The target is the SlyX-like protein from Wohlfahrtiimonas.

Target sequence: MDDLRARVDELEQREAFHELTIETLNQCLIDQQRQIEDLHNQLITLSSKLAEKTEDSQISLLDERPPHY

Starting antibody Fv, numbered sequentially along each chain: VH: EVQLVQSGAEVKKPGSSVKVSCKASGGSFSLSLISWVRQAPGQGLEWMGGIVHIIDKINYAQKFQGRVTITADESTSTAYMELSSLRSEDTAVYYCARWHLINDEPTIWGQGTLVTVSS VL: NFMLTQPHSVSESPGKTVTISCTRSSGSIGSFLLYWYQQRPGSAPTTVIYRGDERPSGVPDRFSGSIDSSSNSASLTISGLKTEDEADYYCQSFFAKRFITVFGGGTKLTVL

Here is the predicted structure of the unmutated complex.
Amino acid sequence: MDDLRARVDELEQREAFHELTIETLNQCLIDQQRQIEDLHNQLITLSSKLAEKTEDSQISLLDERPPHY
Amino acid sequence: EVQLVQSGAEVKKPGSSVKVSCKASGGSFSLSLISWVRQAPGQGLEWMGGIVHIIDKINYAQKFQGRVTITADESTSTAYMELSSLRSEDTAVYYCARWHLINDEPTIWGQGTLVTVSS
Amino acid sequence: NFMLTQPHSVSESPGKTVTISCTRSSGSIGSFLLYWYQQRPGSAPTTVIYRGDERPSGVPDRFSGSIDSSSNSASLTISGLKTEDEADYYCQSFFAKRFITVFGGGTKLTVL
């Protein structure tokens, strides 16, 4: 009886502390997911700017034809 | 390796406030319980409160409720403890201590900050 | 809430073994949330046992921790006592649901 009660008490102490650990990890995961989304959006923006530069360069190369005489 | 470095000793007058800092280096700050513990001359260790800042969870010992404010700044990995309405019996060494909530690691203690309250 | 009770002082000769007890007043004492600290005069506490019986790196294996369920107590045992072991020793646990920290009253170890 006393041994069983002691084991249950210890398991309840562990469970309570694991709940705190899980809450902490969950918030860390939420923060990391937000950071990943922000980085993803930044990559999309950078990719769009790079595509604009490539398009502008292609237009510039077409306009810079040497003169014909 | 994790280290906790606290601000320097302070001498204060009764009725004033003190704010002690505790900067963590070399480890995860955000996955930790940071507690403040004081020790009056010749006395044992007395828990004042603790914080798990990533989930905004703060608890204070009932004895200090209303006089103590514990905060943290993730960007500087620094925890703070402010004790107001100081009295002579608040003369003590103030420690910060860290428990990692995820890893199986021993408790890490700061070096302590002596706060002396005298007229 | 619960209390952790330690003897006020213990003493023993160099080379001998000493045991410091830590008795929990309510609820069962368990190893998962049980810590032991050594505090030398003028210094901050340092961890000598965590999780009931684990030693941090750098702590000699002559320091050991144990749990006795029948007396609802934890014990810190120091074998091969050295004069440098003369210090105050504290046990500590948590009321984990609220992460409230509970310290024992401390035990002064004198090495004669």

All structures and effects on binding described here are computed predictions, not measurements.

Problem: In the starting design, heavy-chain I54 rests against target Q27 and C28, and light-chain F32 against target R14 and F17. Is heavy-chain I54A/light-chain F32L likely to strengthen binding?

Solution: No, it probably weakens it greatly. The variant has no reliable modelled position on the target. Both edits remove nonpolar surface, so either could be responsible.

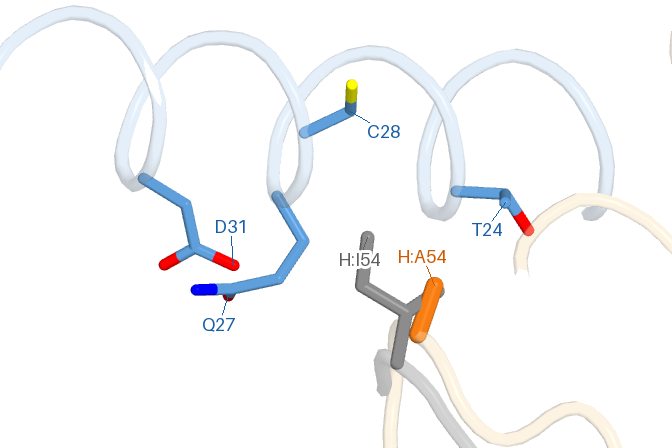
Heavy-chain I54A near target T24, Q27, C28 and D31, with the old side chain gray, the new one orange and target residues blue. These views use one predicted model apiece and draw its polar contacts as dashes; a bond that most other predictions lack is treated as absent in the text.

Problem: Heavy-chain I55 lies against target E23 and Q27, while light-chain S31 grazes target E10 and R14. Does heavy-chain I55Y/light-chain S31Y raise, lower or preserve binding?

Solution: It sharply lowers predicted binding, and no clear arrangement emerges. One or both tyrosine rings may be too large for the available space.

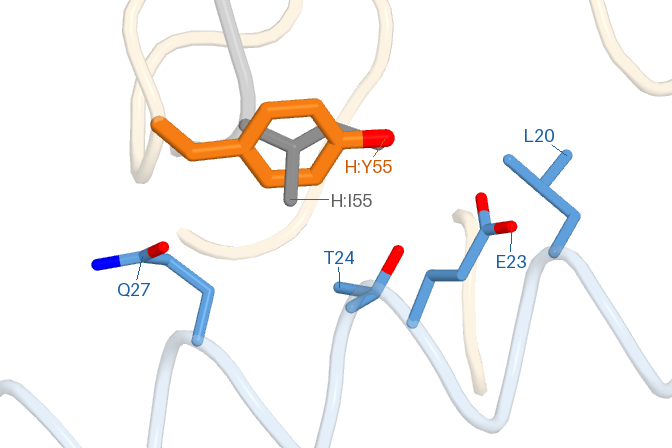
Heavy-chain I55Y near target L20, E23, T24 and Q27.

Problem: Heavy-chain L101 contacts target F17, L20 and T24, and its backbone hydrogen-bonds to target T21. Would ordering heavy-chain I55L/L101R, which also alters the contact with target E23 and Q27, give me a better binder?

Solution: No, a worse binder is predicted, with uncertain placement. Arginine plausibly fits poorly in a largely nonpolar patch, although leucine's different branching could also matter.

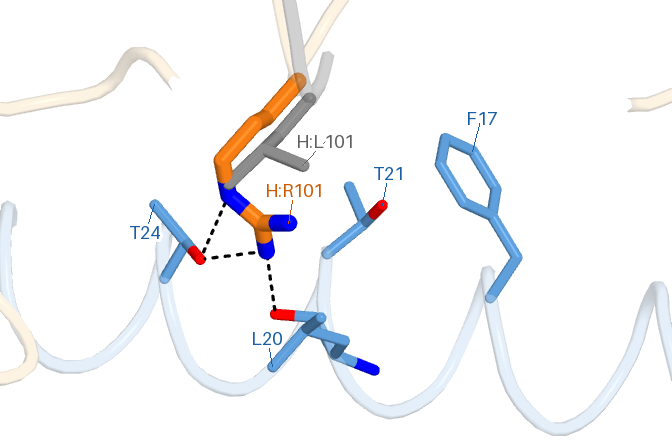
Heavy-chain L101R near target F17, L20, T21 and T24.

Problem: Heavy-chain L101E/light-chain F32G replaces two side chains that touch target F17. Is this binder better, worse or equivalent?

Solution: Much worse, by prediction, and its contacts cannot be assigned. Glutamate is costly to bury and glycine removes the ring altogether, so both may undermine hydrophobic packing.

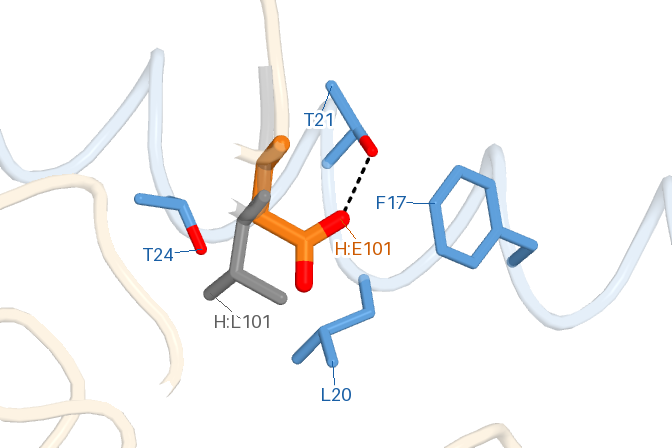
Heavy-chain L101E near target F17, L20, T21 and T24.

Problem: Is heavy-chain I55D, replacing only the isoleucine beside target E23 and Q27, likely to strengthen binding?

Solution: No, it probably weakens it. The modelled complex is unreliable, but aspartate presumably gives up nonpolar contact and may repel target E23.

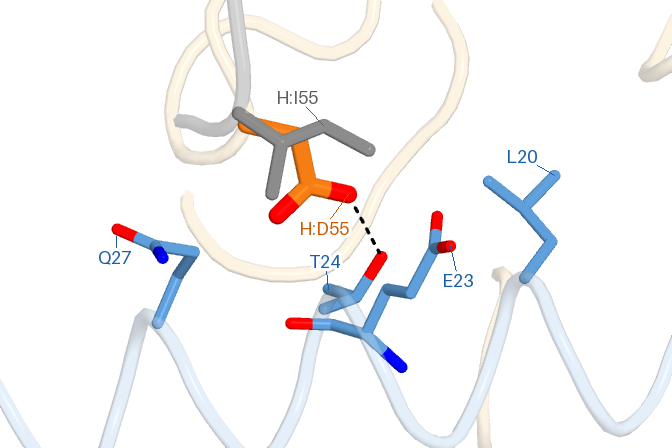
Heavy-chain I55D near target L20, E23, T24 and Q27.

Problem: Heavy-chain I54S/light-chain F32L exchanges the isoleucine at target Q27 and C28 and the ring at target R14 and F17. Does it raise, lower or preserve binding?

Solution: It lowers computed binding, and the starting design remains the current lead. No trustworthy geometry emerges. The loss is milder than with heavy-chain I54A/light-chain F32L, perhaps because serine suits the polar target Q27 better than alanine does.

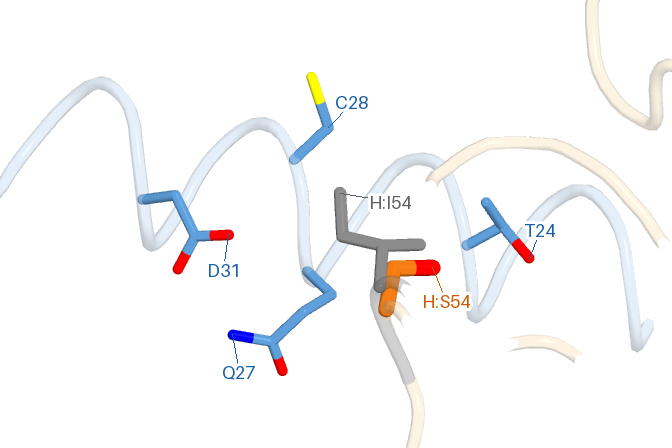
Heavy-chain I54S near target T24, Q27, C28 and D31.

Problem: Heavy-chain I102, in CDR-H3, touches target T21 and L25. Would ordering heavy-chain I102V give me a better binder?

Solution: Yes, a better binder is predicted, and it becomes the current lead. Valine keeps the contact with target L25 and loses the one with T21. The shorter side chain may let the loop settle more comfortably, though the contacts alone do not explain the gain.

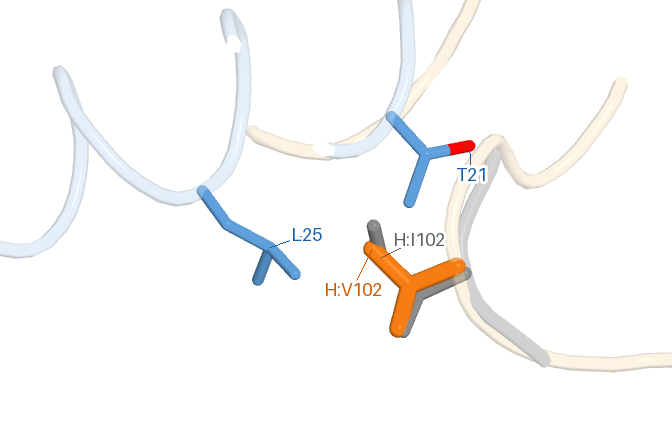
Heavy-chain I102V near target T21 and L25.

Problem: Heavy-chain L101F replaces the leucine that meets target F17, L20 and T24 and hydrogen-bonds to T21. Is this binder better, worse or equivalent?

Solution: About equivalent in the prediction, so the current lead stays. The ring keeps leucine's packing partners, but the backbone hydrogen bond disappears. Heavy-chain W99, heavy-chain V102 and light-chain F94 gain contacts with target F17, T24 and L20, respectively, which may offset that loss.

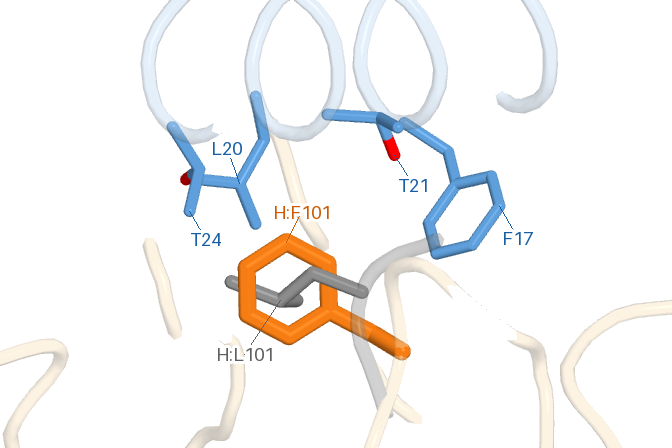
Heavy-chain L101F near target F17, L20, T21 and T24.

Problem: Light-chain G30 only brushes target E10 and Q13, while heavy-chain I55 leans on target E23 and Q27. Is heavy-chain I55Y/light-chain G30S likely to strengthen binding?

Solution: No, it probably weakens it severely, leaving the antibody's position unresolved. Both variants with this tyrosine fare badly, which suggests crowding, but neither tests it alone.

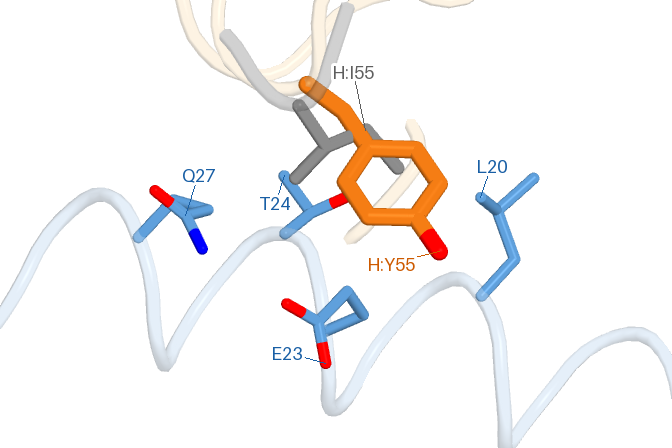
Heavy-chain I55Y near target L20, E23, T24 and Q27.

Problem: Heavy-chain I55H/light-chain F32E swaps the isoleucine at target E23 and Q27 and the phenylalanine at target R14 and F17. Does it raise, lower or preserve binding?

Solution: It greatly lowers predicted binding. Glutamate could in principle pair with target R14, but there is no dependable structure to support this. Lost nonpolar packing at either site is a plausible cause.

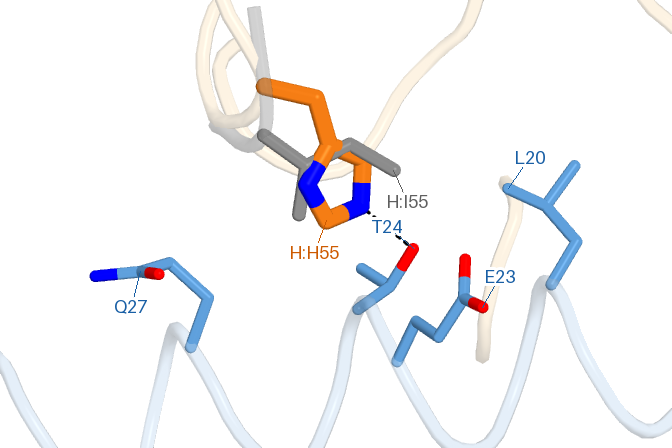
Heavy-chain I55H near target L20, E23, T24 and Q27.

Problem: Light-chain A96, in CDR-L3, sits against target Q13. Would ordering light-chain A96S give me a better binder?

Solution: No, a roughly equivalent binder is expected, and the edit is not kept. Serine makes no consistent target contact, and heavy-chain L101 loses touch with target F17. These particular contacts may contribute little.

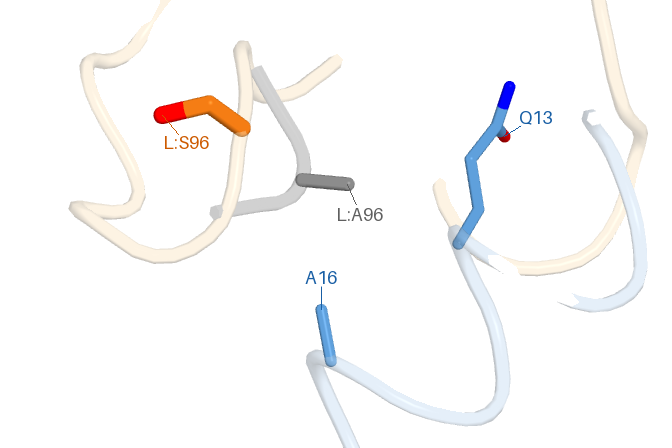
Light-chain A96S near target Q13 and A16.

Problem: Heavy-chain V102 touches target L25, and light-chain L33 touches target F17. Is heavy-chain V102I/light-chain L33R a better, worse or equivalent binder?

Solution: Worse, as modelled. Isoleucine regains target T21, arginine still meets target F17, and light-chain F32 and F94 pick up target Q13 and F17, respectively. However, heavy-chain L31 leaves target C28, heavy-chain L101 leaves target F17, and light-chain S28 loses its backbone hydrogen bond to target Q13. Undoing the favorable valine edit could explain the decline, so arginine's share is unclear.

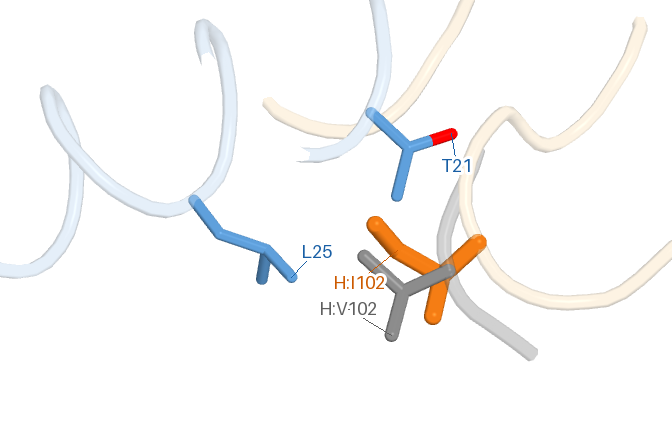
Heavy-chain V102I near target T21 and L25.

Problem: In CDR-L1, light-chain G30 skims target E10 and Q13, and light-chain F32 covers target R14 and F17. Is light-chain G30V/F32M likely to strengthen binding?

Solution: Yes, stronger binding is predicted, and both edits join heavy-chain I102V in the current lead. The new valine nestles against target E10, Q13 and R14, while methionine retains only R14. Light-chain R24 gains a hydrogen bond to target Q13, light-chain S28 trades packing against target A6 for a hydrogen bond to its backbone, and heavy-chain L31 reaches target T24. Filling the space beside glycine may help, though neither edit is tested separately.

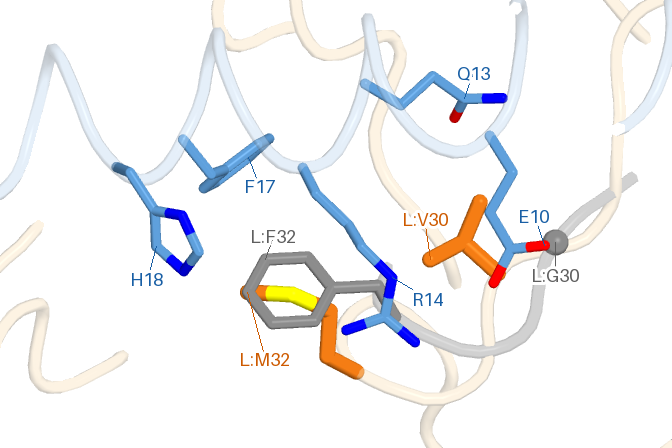
Light-chain G30V/F32M near target E10, Q13, R14, F17 and H18.

Problem: Heavy-chain H53 has no stable target contact, while heavy-chain L101 now touches target L20 and T24 and hydrogen-bonds to T21. Does heavy-chain H53P/L101F raise, lower or preserve binding?

Solution: It raises predicted binding, and this variant becomes the current lead. Phenylalanine spans target F17, L20, T21 and T24 without the hydrogen bond. Heavy-chain W99, heavy-chain V102 and light-chain F94 again gain target F17, T24 and L20, while heavy-chain I54 loses target T24. Since phenylalanine alone is about neutral in an earlier lead, the gain may reflect proline shaping CDR-H2, the altered light chain accommodating the ring, or both.

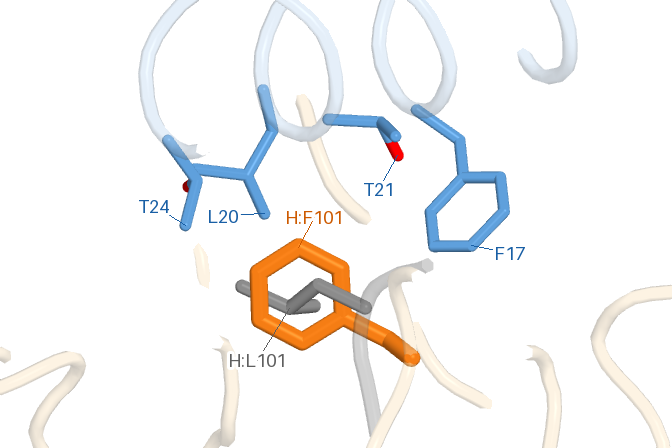
Heavy-chain L101F near target F17, L20, T21 and T24.

Problem: Light-chain M32 now reaches target R14, F17 and H18, and heavy-chain I55 still meets target E23 and Q27. Would ordering heavy-chain I55H/light-chain M32Y give me a better binder?

Solution: No, a far worse binder is predicted, with no settled orientation. Histidine may be a poor substitute for isoleucine, or rigid tyrosine may not fit where flexible methionine does.

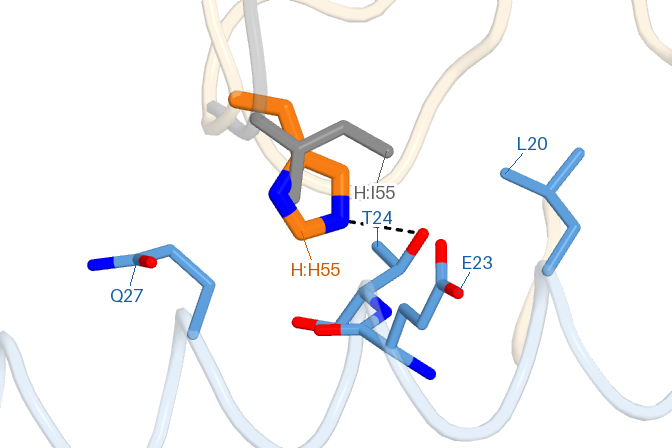
Heavy-chain I55H near target L20, E23, T24 and Q27.

The best design overall carries heavy-chain H53P/L101F/I102V and light-chain G30V/F32M. It is predicted to bind far better than the start, with moderate confidence in its modelled interface.

Its sequence: VH: EVQLVQSGAEVKKPGSSVKVSCKASGGSFSLSLISWVRQAPGQGLEWMGGIVPIIDKINYAQKFQGRVTITADESTSTAYMELSSLRSEDTAVYYCARWHFVNDEPTIWGQGTLVTVSS VL: NFMLTQPHSVSESPGKTVTISCTRSSGSIVSMLLYWYQQRPGSAPTTVIYRGDERPSGVPDRFSGSIDSSSNSASLTISGLKTEDEADYYCQSFFAKRFITVFGGGTKLTVL

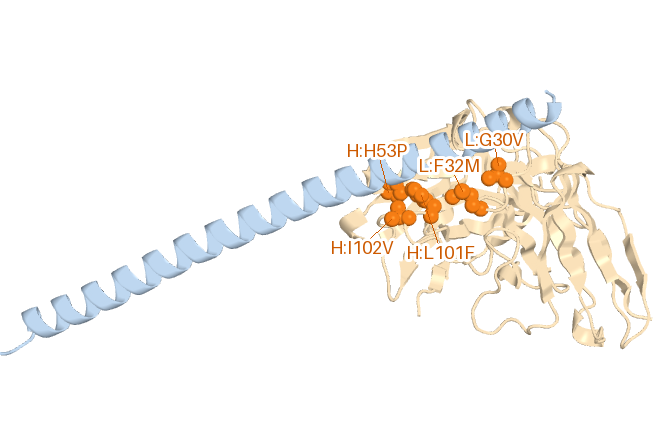
The whole final complex, with the target pale blue, the binder pale orange and side chains that differ from the start as orange spheres.

The predictions favor nonpolar side chains of well-matched size along the target's helical surface. At the center, target F17 and L20 are covered by heavy-chain W99 and F101 and light-chain L33, F94 and F99. Heavy-chain position 101 accepts leucine or phenylalanine, and position 102 does better with valine than isoleucine beside target L25. Heavy-chain I54 and I55 are best kept against target E23, Q27 and C28, since every variant changing either fares worse.

Toward target E10, Q13 and R14, the predictions favor light-chain V30 and M32 as a pair, with nearby hydrogen bonds from light-chain R24 and S28. Heavy-chain P53 is supported only together with F101.

The clearest thing to avoid is aspartate at heavy-chain position 55. On the weaker evidence of combined edits, the predictions also disfavor rings there, small residues at heavy-chain position 54, charges at heavy-chain position 101, and leucine, glycine, glutamate or tyrosine at light-chain position 32.